# Nanobody variants against an MnmC-like methyltransferase domain

The nanobody covered a patch of strands and neighboring loops on a bacterial MnmC-like methyltransferase domain-containing protein, a surface mixing aromatic, aliphatic and acidic side chains. All structures and changes in binding here were predicted, not measured.

Target sequence: MKRELVKTADGSTTIYLPEWNEHYHSSHGALQEAQHVFIKHGLNPKSGDYLTIFEMGFGTGLNALLTYFASEKRNQYIHYIGLEAFPPSAEEIEGMNYTSFTRDEEAVEVFKKMHQVEWNVAREISEHFVLEKVGKQIQELEMGKETIDLCYYDAFGPRVQPELWTPEIFQKIYDWLSPGGVLVTYCAKGQVKRDLKSVGFEVTSLPGPPGKREMTKAVKKLF

Starting nanobody: QVQLVESGGGLVQAGGSLRLSCAASGSTSIIALMGWYRQAPGKQRELVAAINKFGRTYYGDFVKGRFTISRGNAKNTVYLQMNSLSVEDTAVYYCAASNTFAGIENPDYWGQGTQVTVSS

Modelled complex:
């Protein structure tokens, strides 16, 4: 698949797929979307000292980078599992500018380390953060029931990859999530919300990031 | 490249307690997850408990608070404290380790197993 680097409205860089007219992140701002959807509405409400986070669509690693710093400020220990069937190339990674907006020298170092560690094994990024990049399709992945606390669902949208937005896939993630576990996604399509409900999630529509009206939060209820 | 040695199995009366130990050696720095699995005769192997590098624990549904997994001070040893044992807990208990979290369903390394027998 052909990929292109493009600049978003907040000056950050994302990957564009011309054949699908689709971006890894919003054209209005990769950073703004990630902060709103995944950090503000995903991570920040979680109070536990130890979190296992599953990301569908690791992509450029932006969500992992933001999670690293947000969790550090909150003294949380993170095991981060980022699933990606089509890892970005070294050139695409070098073209990213996610760290230039923070002027945080540590962010540059952490980002480089996240992309330097090998795939398909767990690697320590810091004493508080383990990254596990998994180079598989989700259909091939098996994980234990009730082992995940939070899911960042950041795959390409249903128009582009409809096979990833099905009750079967959502059932896998539901089963992996612990009671009280949460899935967050930028996608707000009605059919996606209905499919999430059909596998047992309690689904809430929330205000979207800049440029979007809505996002979706799905919760596996406590019992 | 990782070897796991279990100890602490044996015979115990129903209602009793038992503590299993597992020592890992070899390339232990690559271990992301360690745990205990069990297999009763004629049944499939099933997760009992697992613990990650940070001490986050995971338990099989049948445990219901009776068992506790922990790490030793040296981090290469895990323990399984089993309380309120019943005859249904009779099985071979295996120590296992994985270099991935996803491997909780299919660990990369296995010990030889230790027999736990609960008498009525």
């Amino acid at each position: 698949m052909k990929r292109e680097l493009v600049k978003t409205a907040d000056g950050s860089t994302t990957i564009y797929l011309p054949e699908w007219n689709e971006h890894y992140h919003s054209s209005h701002g990769a950073l703004q979307e990630a902060q709103h959807v995944f950090i503000k509405h995903g991570l920040n409400p979680k109070s536990g000292d130890y979190l296992t986070i599953f990301e569908m669509g690791f992509g450029t690693g932006l969500n992992a980078l933001l999670t690293y710093f947000a969790s550090e400020k909150r003294n949380q220990y993170i095991h981060y599992i980022g699933l990606e069937a089509f890892p970005p190339s070294a050139e695409e990674i070098e073209g990213m500018n996610y760290t230039s907006f923070t002027r945080d020298e540590e962010a540059v170092e952490v980002f480089k380390k996240m992309h330097q560690v090998e795939w398909n094994v767990a690697r320590e990024i810091s004493e508080h953060f383990v990254l596990e990049k998994v180079g598989k399709q989700i259909q091939e992945l098996e994980m234990g029931k009730e082992t995940i606390d939070l899911c960042y669902y950041d795959a390409f949208g249903p128009r582009v990859q409809p096979e990833l937005w099905t009750p079967e896939i959502f059932q896998k993630i539901y089963d992996w999530l612990s009671p009280g576990g949460v899935l967050v996604t930028y996608c707000a399509k009605g059919q996606v919300k209905r499919d999430l409900k059909s596998v047992g999630f309690e689904v809430t529509s929330l205000p979207g990031p800049p440029g979007k009206r809505e996002m979706t939060k799905a919760v596996k209820k406590l019992f | 490249q990782v070897q796991l040695v279990e100890s602490g199995g044996g015979l115990v009366q129903a209602g009793g307690s038992l503590r299993l130990s597992c020592a890992a050696s070899g390339s232990t720095s690559i271990i992301a997850l360690m745990g205990w699995y069990r297999q009763a005769p004629g049944k499939q192997r099933e997760l009992v408990a697992a613990i990650n590098k940070f001490g986050r624990t995971y338990y099989g549904d049948f445990v219901k608070g009776r068992f506790t997994i922990s790490r030793g001070n040296a981090k290469n040893t895990v323990y399984l404290q089993m309380n309120s044992l019943s005859v249904e807990d009779t099985a071979v208990y295996y120590c296992a380790a994985s270099n991935t979290f996803a491997g909780i369903e299919n660990p990369d390394y296995w010990g030889q197993g230790t027999q736990v027998t609960v008498s009525s």

Numbering runs sequentially along each chain, without an antibody scheme. Each candidate was compared with the parent sequence, the best design up to that point.

## CDR3 and CDR2 across the strands

The binder bearing valine in place of Ala102 was predicted to outperform the parent sequence. In CDR3, alanine had only grazed the target, whereas valine rested against target Leu141 and Met143 and made a backbone hydrogen bond to Glu132. Its extra carbons probably suited that nonpolar patch. The mutation was kept.

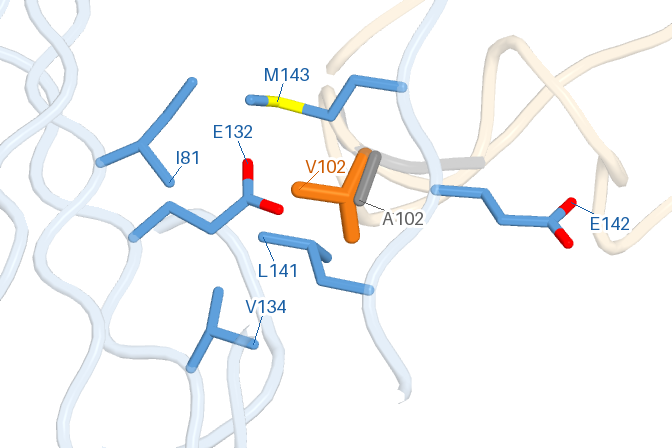
Valine (orange) in place of Ala102 (gray), with target residues in blue, including Glu132, Leu141 and Met143. The close-ups each come from a single predicted structure, whose polar contacts are dashed; only those that persist from model to model count as bonds in the text.

With valine in place of Tyr58, the modelled association was weaker than the parent's. This CDR2 position still touched target Thr147 but lost its hydrogen bond to Thr52, which valine's side chain cannot form. Binder Phe54 also lost contact with target His128 and Phe129.

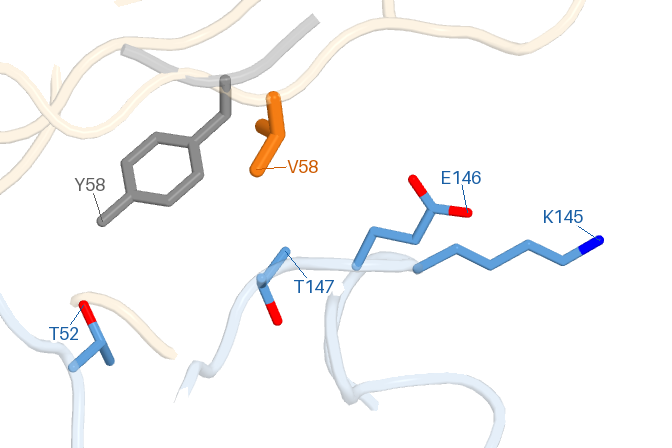
Valine in place of Tyr58, near target Thr52 and Thr147.

With histidine in place of Tyr58 and threonine in place of Val102, the binder was expected to grip worse. Threonine added a hydrogen bond to target Glu132, while histidine lost the one to Thr52. That loss echoed the previous candidate, though neither mutation could be blamed alone.

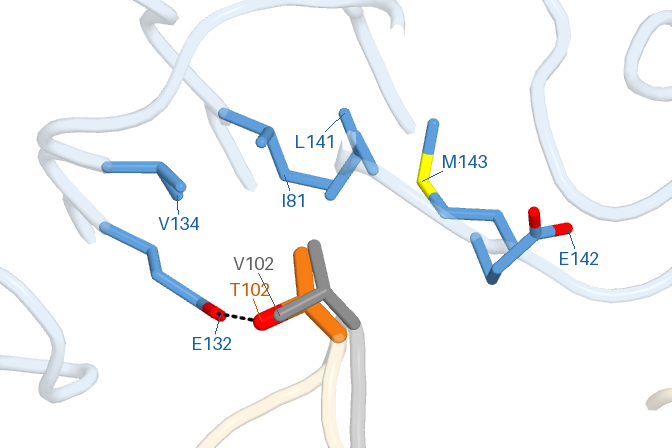
Threonine in place of Val102, near target Ile81, Glu132, Leu141 and Met143.

## The aromatic patch and the middle of CDR3

The variant with tyrosine in place of Phe54 showed far poorer predicted binding. In CDR2, phenylalanine had nestled among target Tyr50, Tyr77, His128, Phe129 and Val130. Tyrosine lost His128 and Phe129, suggesting that the site could not comfortably house an added hydroxyl.

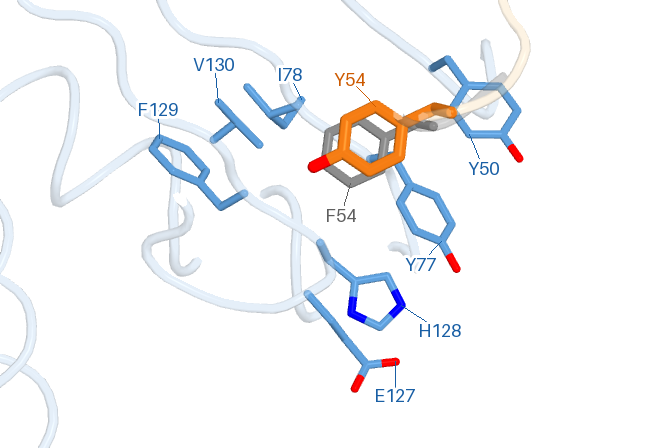
Tyrosine in place of Phe54, near target Tyr50, Tyr77, His128 and Phe129.

The candidate carrying leucine in place of Thr100 fell far below the parent in the predictions. Leucine retained target Val121 and Glu132 and reached Asn120, while binder Glu105 lost its hydrogen bond to target Gly144. A larger, wholly nonpolar side chain apparently suited this CDR3 position poorly.

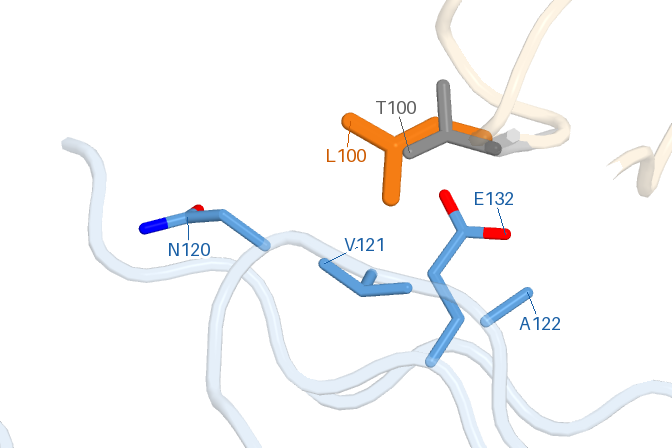
Leucine in place of Thr100, near target Asn120, Val121 and Glu132.

With tyrosine in place of Phe101, the computed interaction was weaker. The original ring lay against target Thr52, His79, Ile81, Met143 and Thr147. Tyrosine gained a hydrogen bond to the Thr147 backbone but lost Met143, and the new bond may not have repaid the cost of burying a polar group.

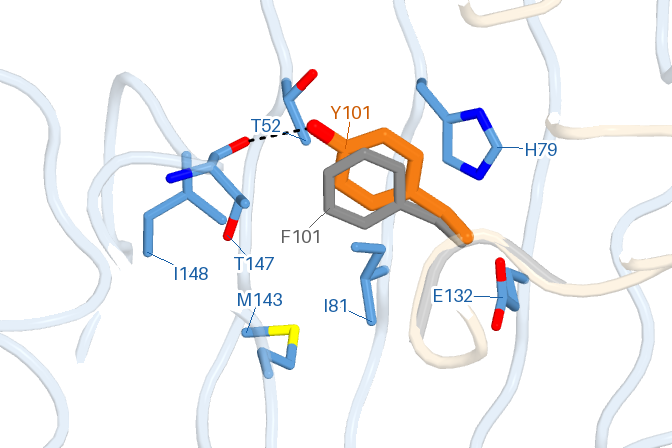
Tyrosine in place of Phe101, near target His79, Ile81, Met143 and Thr147.

## Along CDR3 and the target's loops

With valine in place of Glu105, the binder was predicted to grip better. Valine stayed against target Glu142 and Met143 but gave up Gly144, including the hydrogen bond to its backbone. Removing a negative charge beside Glu142 plausibly outweighed that loss. Val105 joined Val102 in the parent sequence.

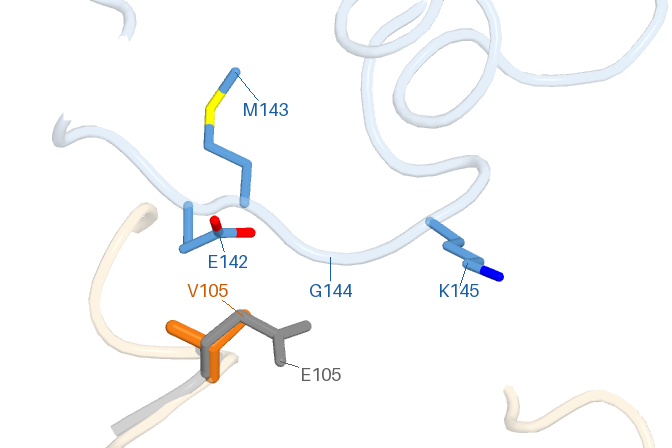
Valine in place of Glu105, near target Glu142, Met143 and Gly144.

The variant with arginine in place of Asn99 showed essentially unchanged predicted binding. Both residues made a backbone-to-backbone hydrogen bond with target Ala122, a contact that needs no particular side chain. The parent stayed as it was.

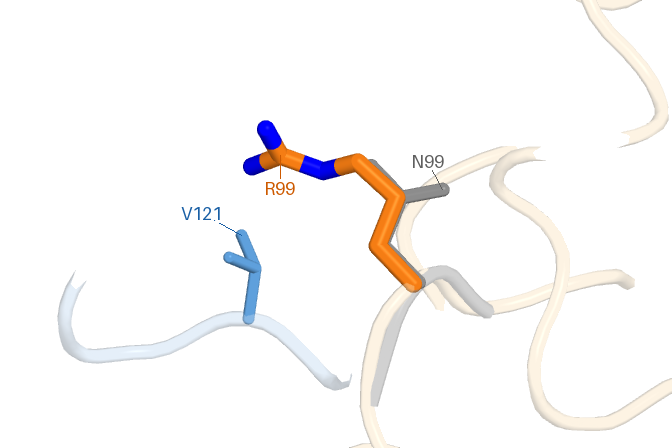
Arginine in place of Asn99, near target Val121.

The binder bearing glutamine in place of Asn99 and arginine in place of Phe101 was computed to underperform the parent by a wide margin. Glutamine preserved the bond to target Ala122. Arginine formed hydrogen bonds with target Met143 and Thr147 but lost Thr52. Putting a charge where a nonpolar ring had been was a likely cost, though neither mutation was tested alone.

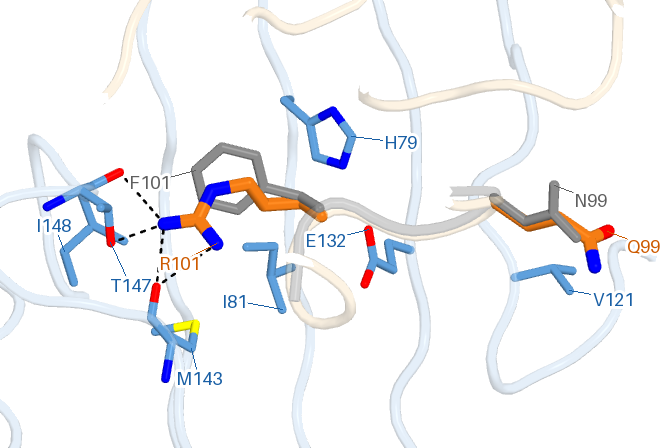
Arginine in place of Phe101 and glutamine in place of Asn99, with target His79, Val121, Met143 and Thr147.

With isoleucine in place of Thr100, the modelled association was far weaker. Both residues touched target Val121 and Glu132, so the contacts did not explain the drop. Since isoleucine branches like threonine, this result and the leucine one hinted that small size or the hydroxyl mattered.

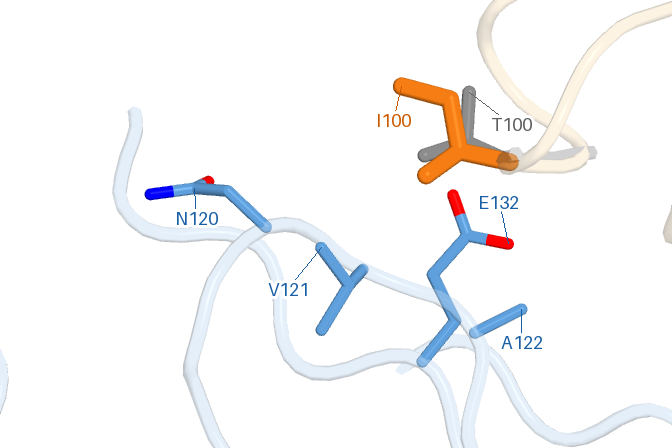
Isoleucine in place of Thr100, near target Val121 and Glu132.

## CDR2 around the target's Tyr50

With lysine in place of Arg56 and arginine in place of Asn99, the binder was expected to hold the target more tightly. The contacts offered no clear reason: lysine still leaned on target Tyr50, hydrogen-bonded to its backbone and formed a salt bridge with Asp149, while Arg99 kept the bond to target Ala122. Arg99 alone had been neutral, which pointed to lysine or the pairing. Both mutations were carried forward.

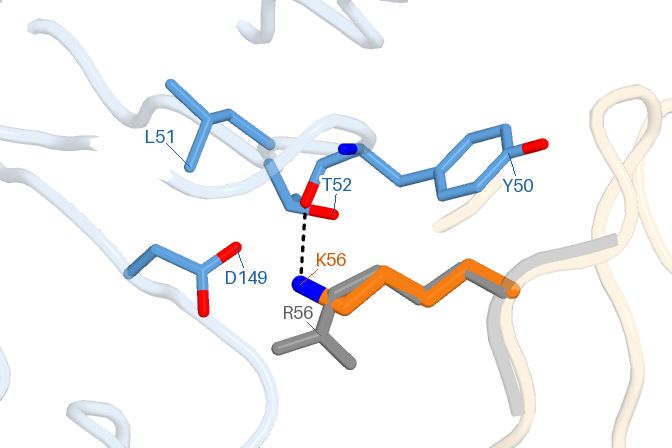
Lysine in place of Arg56, near target Tyr50 and Asp149.

The candidate with asparagine in place of Phe54 showed much poorer computed binding. It kept target Tyr50 and Tyr77 but lost Ile78, His128, Phe129 and Val130. The small polar amide probably left much of the ring's space empty.

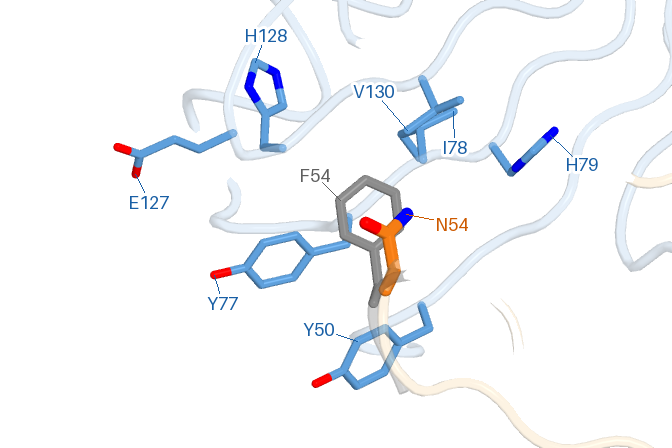
Asparagine in place of Phe54, near target Tyr50, Tyr77, His128 and Val130.

The binder bearing proline in place of Lys56 and isoleucine in place of Val102 was predicted to perform like the parent. Proline lost the salt bridge to target Asp149 and the hydrogen bond to Tyr50, and binder Tyr58 lost its bond to target Thr52. However, isoleucine added target Ile81 and Val134, and binder Lys53 gained a salt bridge with target Glu124. Gains and losses may have cancelled, and neither mutation was kept.

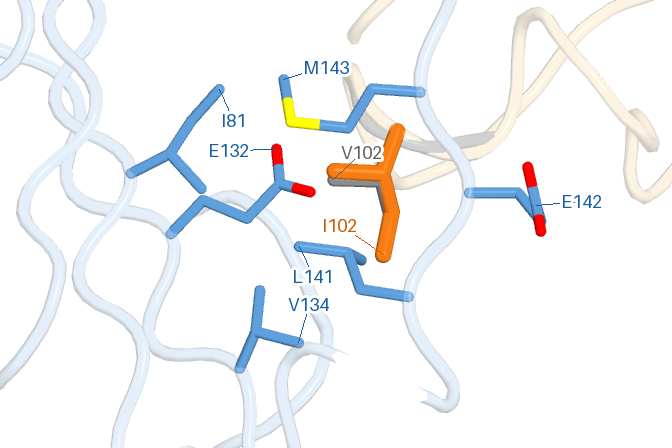
Isoleucine in place of Val102, near target Ile81, Val134, Leu141 and Met143.

## The two phenylalanine sites

With isoleucine in place of Phe54, the predicted interaction was far weaker. Isoleucine picked up target His79 but lost His128, Phe129 and Val130. Being nonpolar was seemingly not enough without the reach of a flat ring.

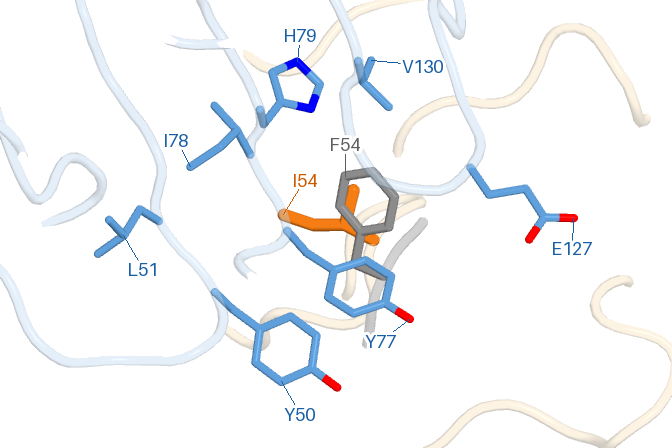
Isoleucine in place of Phe54, near target Tyr50, Tyr77, Ile78 and His79.

With asparagine in place of Phe101, the modelled grip was far worse. The backbone hydrogen bond to target Glu132 survived, as did contact with His79 and Ile81, but Thr52, Met143 and Thr147 were lost. Asparagine was probably too short and polar to span the site.

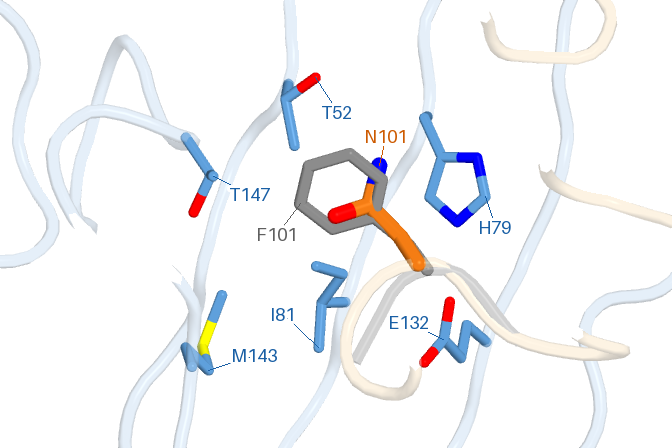
Asparagine in place of Phe101, near target Thr52, His79, Ile81 and Thr147.

## The whole interface

The best design carried lysine in place of Arg56, arginine in place of Asn99, and valine in place of both Ala102 and Glu105. It was predicted to bind far better than the starting nanobody, with a confidently modelled interface.

Final nanobody: QVQLVESGGGLVQAGGSLRLSCAASGSTSIIALMGWYRQAPGKQRELVAAINKFGKTYYGDFVKGRFTISRGNAKNTVYLQMNSLSVEDTAVYYCAASRTFVGIVNPDYWGQGTQVTVSS

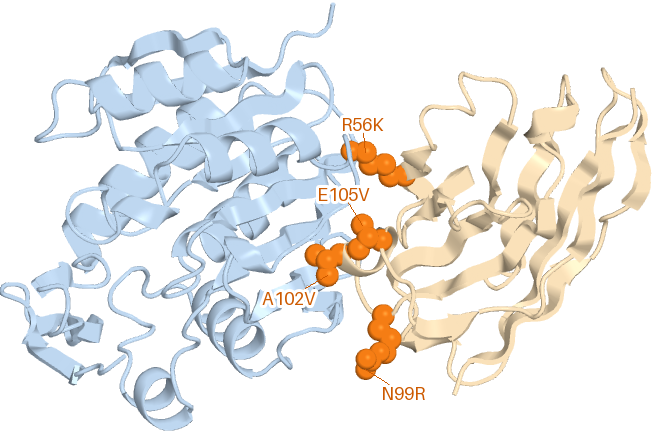
The final complex, with the target pale blue, the binder pale orange and side chains that differ from the start as orange spheres.

The predictions favored an interface carried by the binder's Phe54 and Phe101, where every replacement, even tyrosine, did worse. They also favored Thr100 over larger nonpolar residues, and Tyr58, which could reach target Thr52 with a hydrogen bond.

Elsewhere on the binder, they preferred valine to alanine at 102, against target Leu141 and Met143, and valine to an acid at 105, beside target Glu142. Lysine suited position 56, opposite target Asp149, although one candidate held level without that salt bridge. Position 99 made its contact through the backbone and tolerated arginine. The trade to avoid was giving up a well-fitted nonpolar ring for extra hydrogen bonds.